Side-chain requirements of a minibinder against an AbiEi antitoxin C-terminal domain-containing protein

The target, an AbiEi antitoxin C-terminal domain-containing protein from Actinomycetota, had the sequence: MTGWVMLMSDTMGTLYMLAEAQAGYFTAAQAVAAGVSRRALSGRARAGDLDHVRYGLYRLRRFPSHPHEDVVAACLWVGPDCAASHETALVVHGVSDAMPAAIHVTVPRPFRGAQPGVIVHRAPLESADREVRDSVSVTTLARTLVDVATVSDPSLVRQAVAEAIRDGKLARRQVRKLARDEPNLAPILVDALAVEQ

The starting design, a 90-residue minibinder, had the sequence: MLSPALRKFFFAFSNLLQAAEPNGGRFDGDPEETDLENDYGLPSFAAEFFRAVLRKAREEGISLVKAFLEYSRENREELEEVLRRLEEER

Structure prediction before any mutation:
Amino acid sequence: MTGWVMLMSDTMGTLYMLAEAQAGYFTAAQAVAAGVSRRALSGRARAGDLDHVRYGLYRLRRFPSHPHEDVVAACLWVGPDCAASHETALVVHGVSDAMPAAIHVTVPRPFRGAQPGVIVHRAPLESADREVRDSVSVTTLARTLVDVATVSDPSLVRQAVAEAIRDGKLARRQVRKLARDEPNLAPILVDALAVEQ
Amino acid sequence: MLSPALRKFFFAFSNLLQAAEPNGGRFDGDPEETDLENDYGLPSFAAEFFRAVLRKAREEGISLVKAFLEYSRENREELEEVLRRLEEER
Repeated sequence: MTGWVMLMSDTMGTLYMLAEAQAGYFTAAQAVAAGVSRRALSGRARAGDLDHVRYGLYRLRRFPSHPHEDVVAACLWVGPDCAASHETALVVHGVSDAMPAAIHVTVPRPFRGAQPGVIVHRAPLESADREVRDSVSVTTLARTLVDVATVSDPSLVRQAVAEAIRDGKLARRQVRKLARDEPNLAPILVDALAVEQ
Repeated sequence: MLSPALRKFFFAFSNLLQAAEPNGGRFDGDPEETDLENDYGLPSFAAEFFRAVLRKAREEGISLVKAFLEYSRENREELEEVLRRLEEER
């Protein structure tokens, strides 16, 4: 790991360190906070080392593809206190085959930006509601089920619960507890348990 | 390719850097109130390493990057042990 400290001592090493856990992406804000000037970013993009994906967002051009890199990019655009949520989180957790038309992200604060293909939800988001999975900040499976059940899509909830139980990601008692804790959503959650054999 | 635990470690660092950018890269929160374990899924030993870096940044009034580099240089054996354990963690 001596090389790790030395990577932080030059521009591309610093950018690689930022990007490696983020599917090859990093924000200009992260780079600037890490001591990489905007001029250096522009120079590396002109040199073909970086793609300037959109305002404030860069990607290492030669970084390998990642299955959820579009989700990573959306979350980085939204900011550090967000999580992939709703249908997007179901896919990240591997409990849905759905291919949502948009990437869903939740933030606990006002957000005024807009990006085609990204839906931003404003809702409370505690530390216990989030986790990091495959380089993605994502709502926990329990919170994800609550979020999806709130939009009254029982087929997605049923599919996700069935897959989660089958894969050992949830126990039936955890779903029952969730139904008790969220009475308004209990019919959808209880129905999802009844379908899972 | 990074292990899942090591990926979380560097994800946490990048995220904290982004949060620090409006303050010139300085950390102005409370290190003891920063819930690194739950926010980033870090094992306690890795979270405690980051907390020490955050304390250094706050106490010395230096940027988070500078605190990370200096703390790591001053505590090289601790850093190497943290990274080694993260590589083994699932």

The site on the target was largely helical. It combined nonpolar residues such as Trp4, Met8, Met17, Ala29, Ala33 and Ala34 with the polar Glu20, Gln22 and Gln30, and extended to the loop at Gly79 and Pro80 and to a patch around Ser127, Arg130 and Val132. All structures and outcomes described here were predicted by computation, and none was measured in an experiment. Each candidate was made from, and compared with, the best design so far, called the template.

1. Leu2→Pro, in the binder's N-terminal loop, reduced predicted binding. Proline restricts the backbone and removes its amide hydrogen, but neither this candidate nor the starting design could be placed reliably on the target, so no contact explained the result.

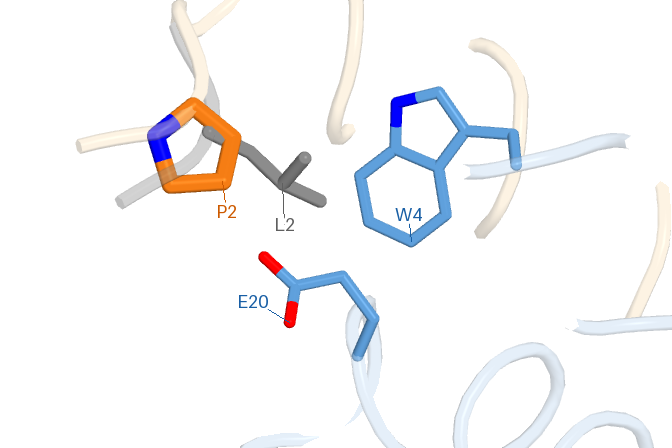
Binder mutation Leu2→Pro, with the old side chain in gray, the new one in orange and target residues Trp4 and Glu20 in blue. The close-ups each come from a single predicted structure, whose polar contacts are dashed; the text counts only contacts that most of the models share.

2. Leu2→His also gave a poorer predicted binder. A polar ring replaced the aliphatic side chain in the same loop, and the binding mode remained too uncertain to interpret.

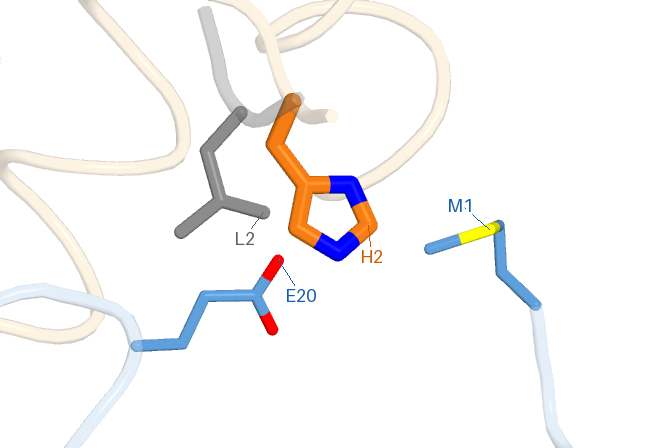
Binder mutation Leu2→His, with target Met1 and Glu20.

3. Ser14→His, in helix 1 of the binder, was predicted to impair binding. The mutation exchanged a small hydroxyl side chain for a bulkier imidazole, with no dependable contacts to compare before or after.

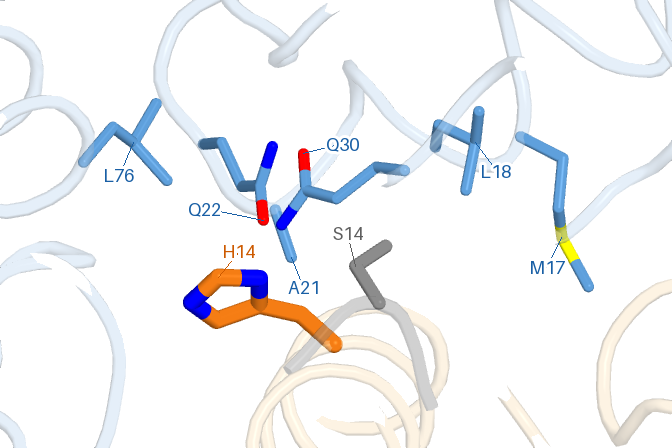
Ser14→His on the binder, with target residues including Leu18, Gln22 and Gln30.

4. With Leu69→Asp in helix 4, the modelled interaction became weaker. Aspartate adds a charge and suits a helix less well than leucine. Either might have mattered, although the complex was too poorly defined to tell.

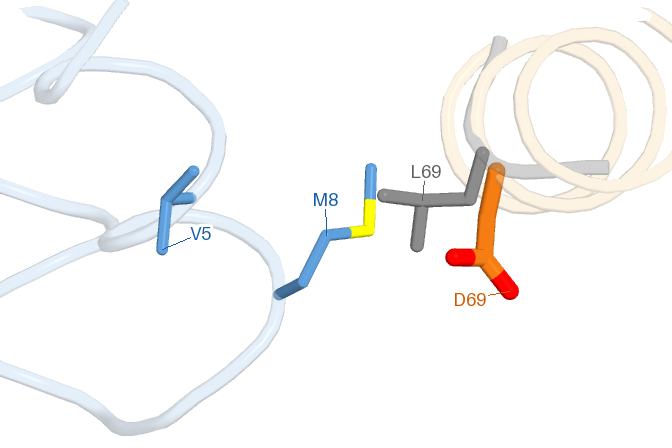
Binder mutation Leu69→Asp, with target Val5 and Met8.

5. Ser14→Val reduced predicted binding. Valine lacks the hydroxyl and branches close to the backbone, which helices tend to disfavor, but no trustworthy interface was available to support that explanation.

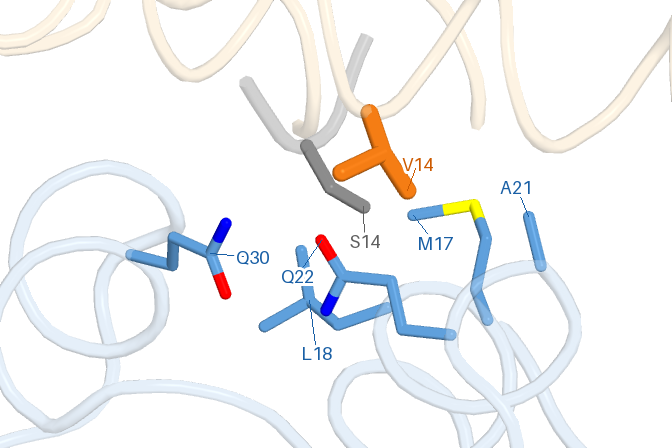
Ser14→Val on the binder, with target residues including Met17, Leu18 and Gln30.

6. Leu69→Phe made a poorer predicted binder. This helix 4 position stayed hydrophobic while growing larger, and the binder still had no settled placement from which to infer a cause. The starting design remained the template.

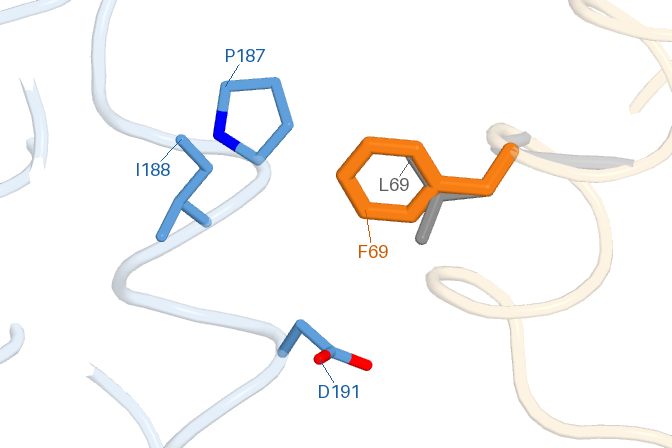
Leu69→Phe, with the old binder laid onto the new pose and target Pro187, Ile188 and Asp191 drawn.

7. Glu21→Ala, in helix 1, greatly improved predicted binding. The binder now adopted a well-defined position, with its Ala21 resting against target Ala29. A methyl group suits such a small nonpolar contact, where a long, charged glutamate had probably been hard to accommodate. This candidate became the template.

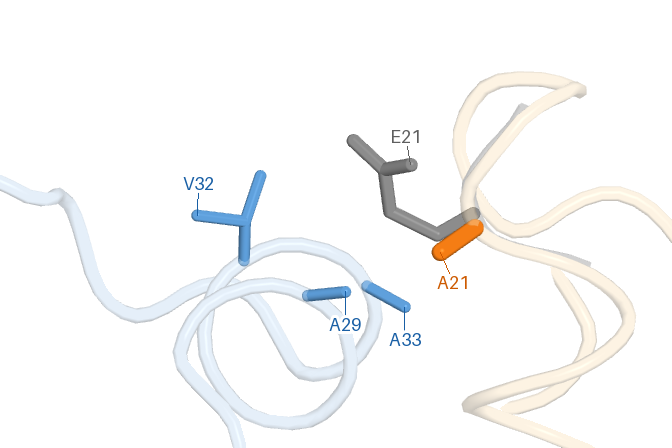
Binder mutation Glu21→Ala, with target Ala29, Val32 and Ala33.

8. Phe13→Trp, also in helix 1, made the modelled interaction much weaker. The phenylalanine had lain against target Met17, a favorable pairing of an aromatic ring with a sulfur-containing side chain. With tryptophan the defined binding mode was lost, suggesting that the larger indole did not fit.

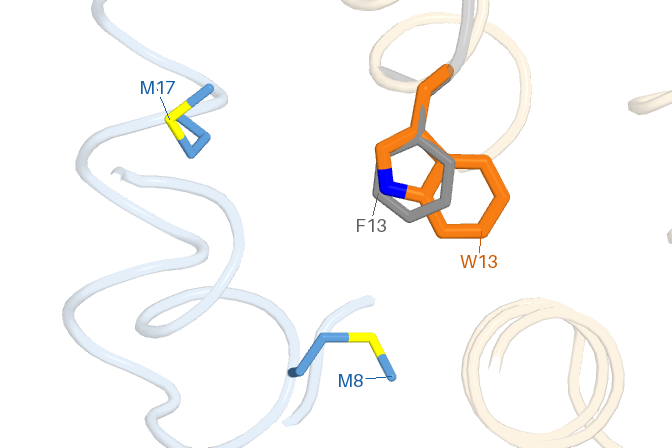
Phe13→Trp on the binder, with target Met8 and Met17.

9. Gln18→Phe was predicted to impair binding severely. From helix 1, the glutamine had hydrogen-bonded to target Gln30 and the backbone of Leu76, while fitting against Gln30 and Pro80. A phenyl ring cannot make those bonds, which may explain why the candidate could not be placed reliably.

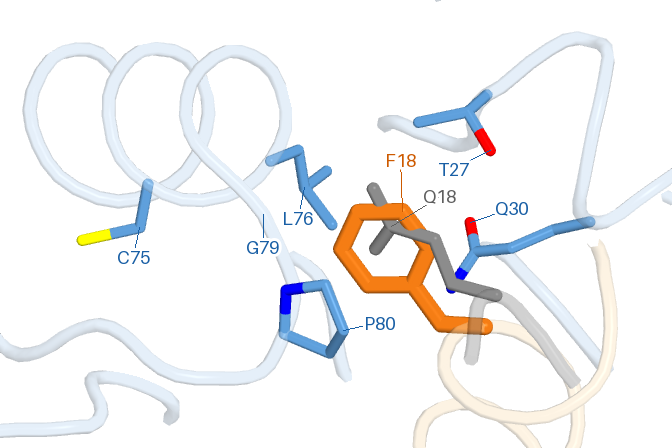
Binder mutation Gln18→Phe, with target residues including Gln30, Leu76 and Pro80.

10. Arg76→Pro, in helix 5, gave a far poorer predicted binder. The arginine had made no persistent contact with the target, yet the complex became uncertain without it. Disruption of the binder's own helix by proline was a likelier cause than any lost contact.

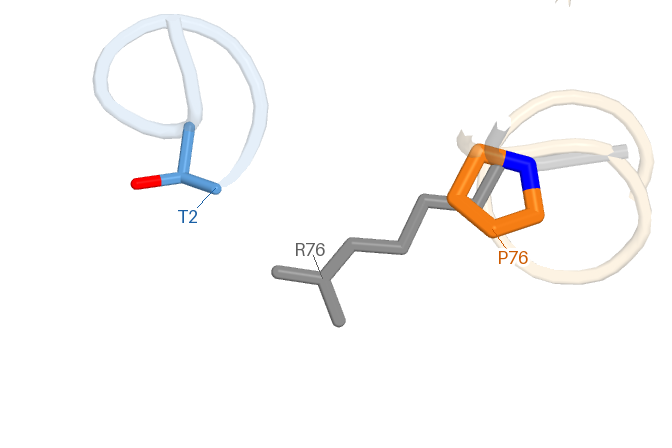
Arg76→Pro on the binder, with target Thr2.

11. Ala21→Val sharply reduced predicted binding. The binder's alanine had sat against target Ala29, whereas valine left no dependable arrangement of the chains. Since both side chains are nonpolar, and glutamate had also fared badly, small size appeared to be the requirement here.

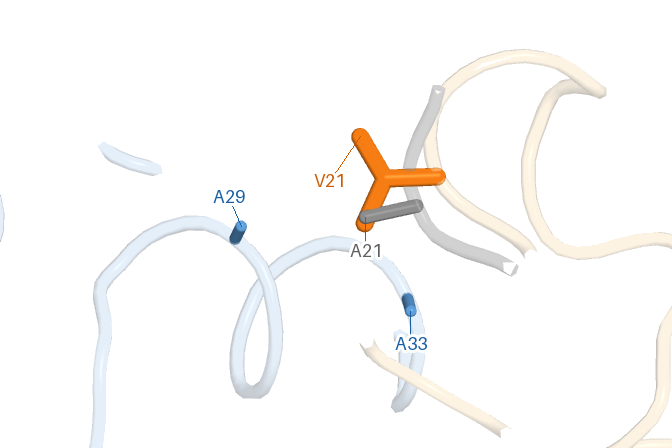
Binder mutation Ala21→Val, with target Ala29 and Ala33.

12. With Ser14→Leu, the modelled interaction became far weaker. The serine had hydrogen-bonded to the backbone of target Leu18 and, through its own backbone, to target Gln30. These bonds implied a close approach with little room for leucine, and the candidate had no well-defined interface.

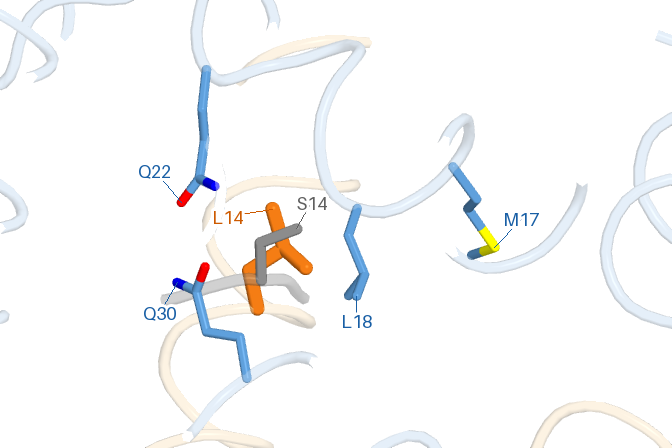
Ser14→Leu on the binder, with target Met17, Leu18, Gln22 and Gln30.

13. Asn15→Arg, in helix 1, produced a much better predicted binder. The asparagine had contacted target Pro80 and hydrogen-bonded to its backbone, whereas the arginine only grazed target Gln22, Gln30, Cys75, Leu76, Gly79, Pro80 and Ser137. Elsewhere, binder Leu2 gained a backbone hydrogen bond to target Glu20, binder Phe10 and Ser14 met target Met17 and Gln22 respectively, and binder Glu87 left target Met1. The arginine's own contacts did not explain the gain, which may have reflected a reseating of helix 1. The mutation was carried forward.

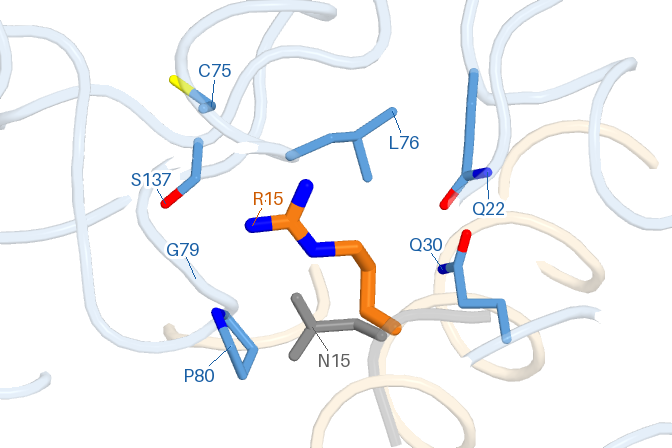
Binder mutation Asn15→Arg, with target residues including Gln22, Pro80 and Ser137.

14. Ser14→Tyr greatly reduced predicted binding. In the template, the serine lay against target Gln22 while keeping its bonds to target Leu18 and Gln30. Tyrosine retains a hydroxyl but carries it on a large ring, and the loss of a reliable placement again pointed to crowding.

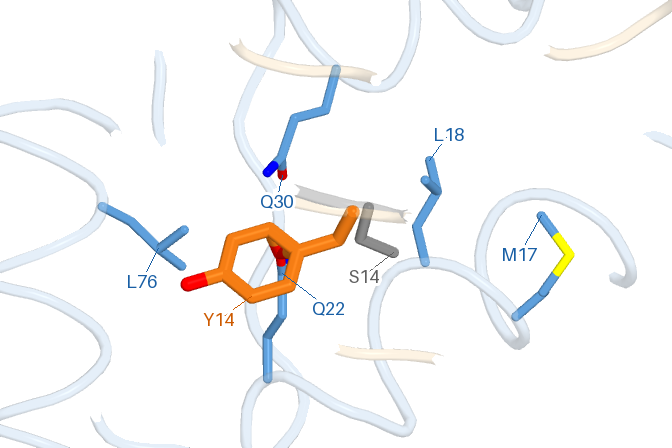
Ser14→Tyr on the binder, with target residues including Leu18, Gln22 and Gln30.

15. Phe10→Leu, in helix 1, left predicted binding essentially unchanged. The phenylalanine had touched target Trp4 and Met17, and the leucine touched Met17 and Glu20. Binder Arg15 gained contact with target Pro80, while binder Leu2 lost its backbone bond to Glu20. These exchanges seemed to balance, and the template kept Phe10.

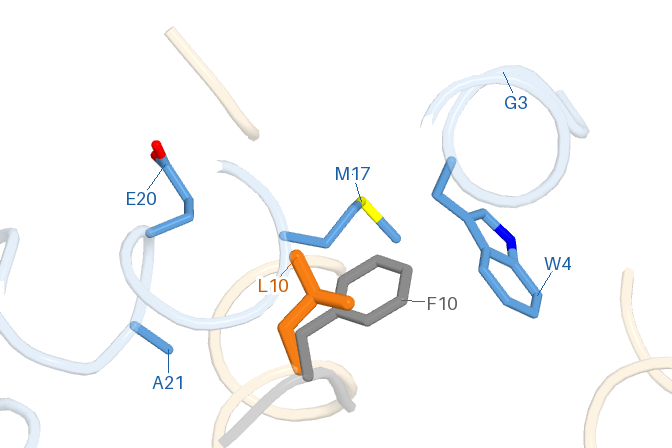
Binder mutation Phe10→Leu, with target residues including Trp4, Met17 and Glu20.

16. Leu83→Phe, in helix 5, made no appreciable difference to the modelled interaction. Both side chains rested on target Met1, whose flexibility may have accommodated either shape. The backbone bond from binder Leu2 to target Glu20 and the contact of binder Arg7 with target Ala21 were lost at no evident net cost. The mutation was not retained.

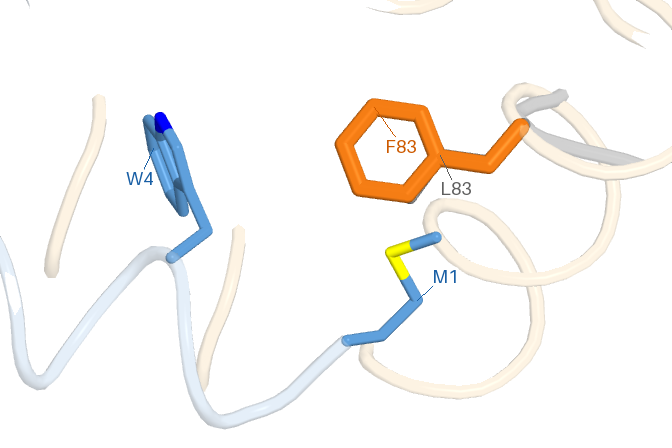
Leu83→Phe on the binder, with target Met1 and Trp4.

17. Ser14→Ala was predicted to improve binding. The alanine gave up the hydrogen bond to target Leu18 but kept the contact with Gln22 and the backbone bond to Gln30. Binder Arg15 now lay against target Pro80 and hydrogen-bonded to its backbone, and binder Leu17 reached target Ala34. A small, helix-favoring residue probably let helix 1 settle more snugly, consistent with the poorer results for histidine, valine, leucine and tyrosine. This candidate became the template.

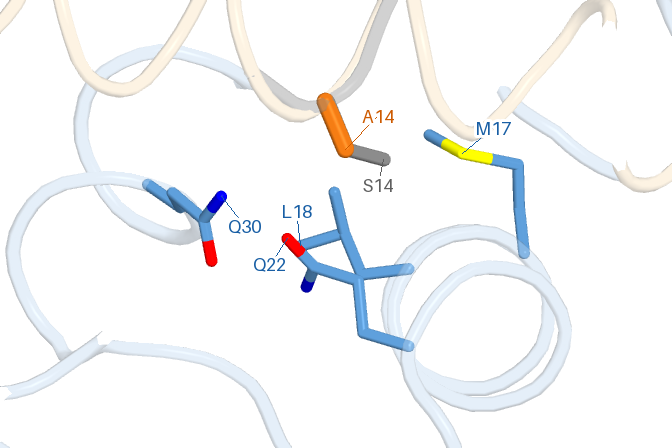
Binder mutation Ser14→Ala, with target Met17, Leu18, Gln22 and Gln30.

18. Gln18→Phe, now made alongside Ala14 and Arg15, weakened the modelled interaction. This time the complex stayed well defined. The ring kept the glutamine's contacts with target Gln30, Gly79 and Pro80 and also pressed against Thr27 and Leu76, but the hydrogen bond to the Leu76 backbone disappeared. Binder Leu2, Phe10 and Phe13 gained contacts with target Ala21, Met8 and Leu18 respectively, while binder Arg15 lost its packing against Pro80. The added contact apparently did not make up for these losses, and Gln18 was kept.

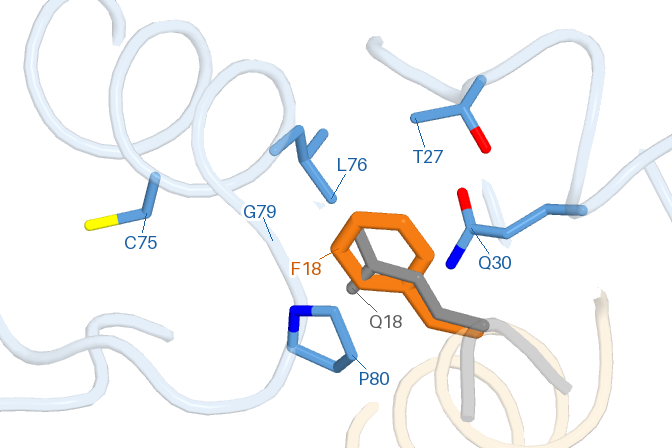
Gln18→Phe on the binder, with target residues including Thr27, Gln30, Leu76 and Pro80.

The best design overall was candidate 17, which combined Glu21→Ala, Asn15→Arg and Ser14→Ala and was a far better predicted binder than the starting design. Its sequence was: MLSPALRKFFFAFARLLQAAAPNGGRFDGDPEETDLENDYGLPSFAAEFFRAVLRKAREEGISLVKAFLEYSRENREELEEVLRRLEEER

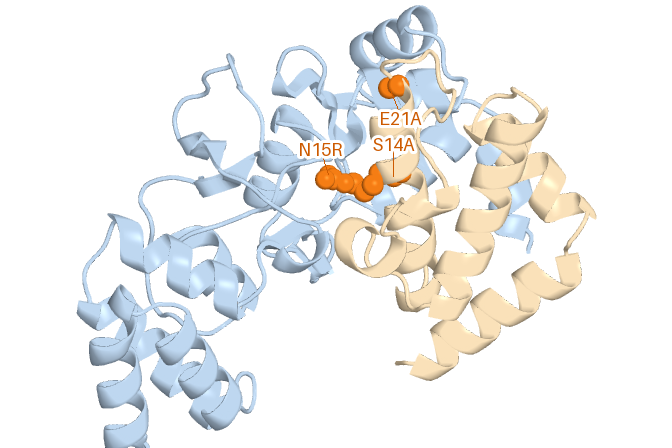
The whole final complex, with the target in pale blue, the binder in pale orange and the side chains that differ from the start as orange spheres.

The predictions favored an interface carried by binder helix 1, with small side chains where it approached the target closely. Alanine was preferred at position 14, against target Gln22 and Gln30, and at position 21, against target Ala29. Between them, the favored residues were long and polar, with Arg15 and Gln18 hydrogen-bonding to the target backbone at Pro80 and Leu76. Hydrophobic residues on the same helix covered the target's nonpolar surface: Phe9, Phe10 and Phe13 over Trp4 and Met17, Phe11 at Val132, and Leu17 at Ala33 and Ala34.

Beyond that helix, binder Val65, Phe68, Leu69, Leu79 and Leu83 gathered around target Trp4 and Met8, and binder Asp39 formed a salt bridge with target Arg130, although most of these positions were never varied. Leucine and phenylalanine served about equally at binder positions 10 and 83. The predictions argued against anything larger than serine at position 14, glutamate or valine at 21, tryptophan at 13, proline at 76 in helix 5, and trading the hydrogen bonding of Gln18 for aromatic bulk.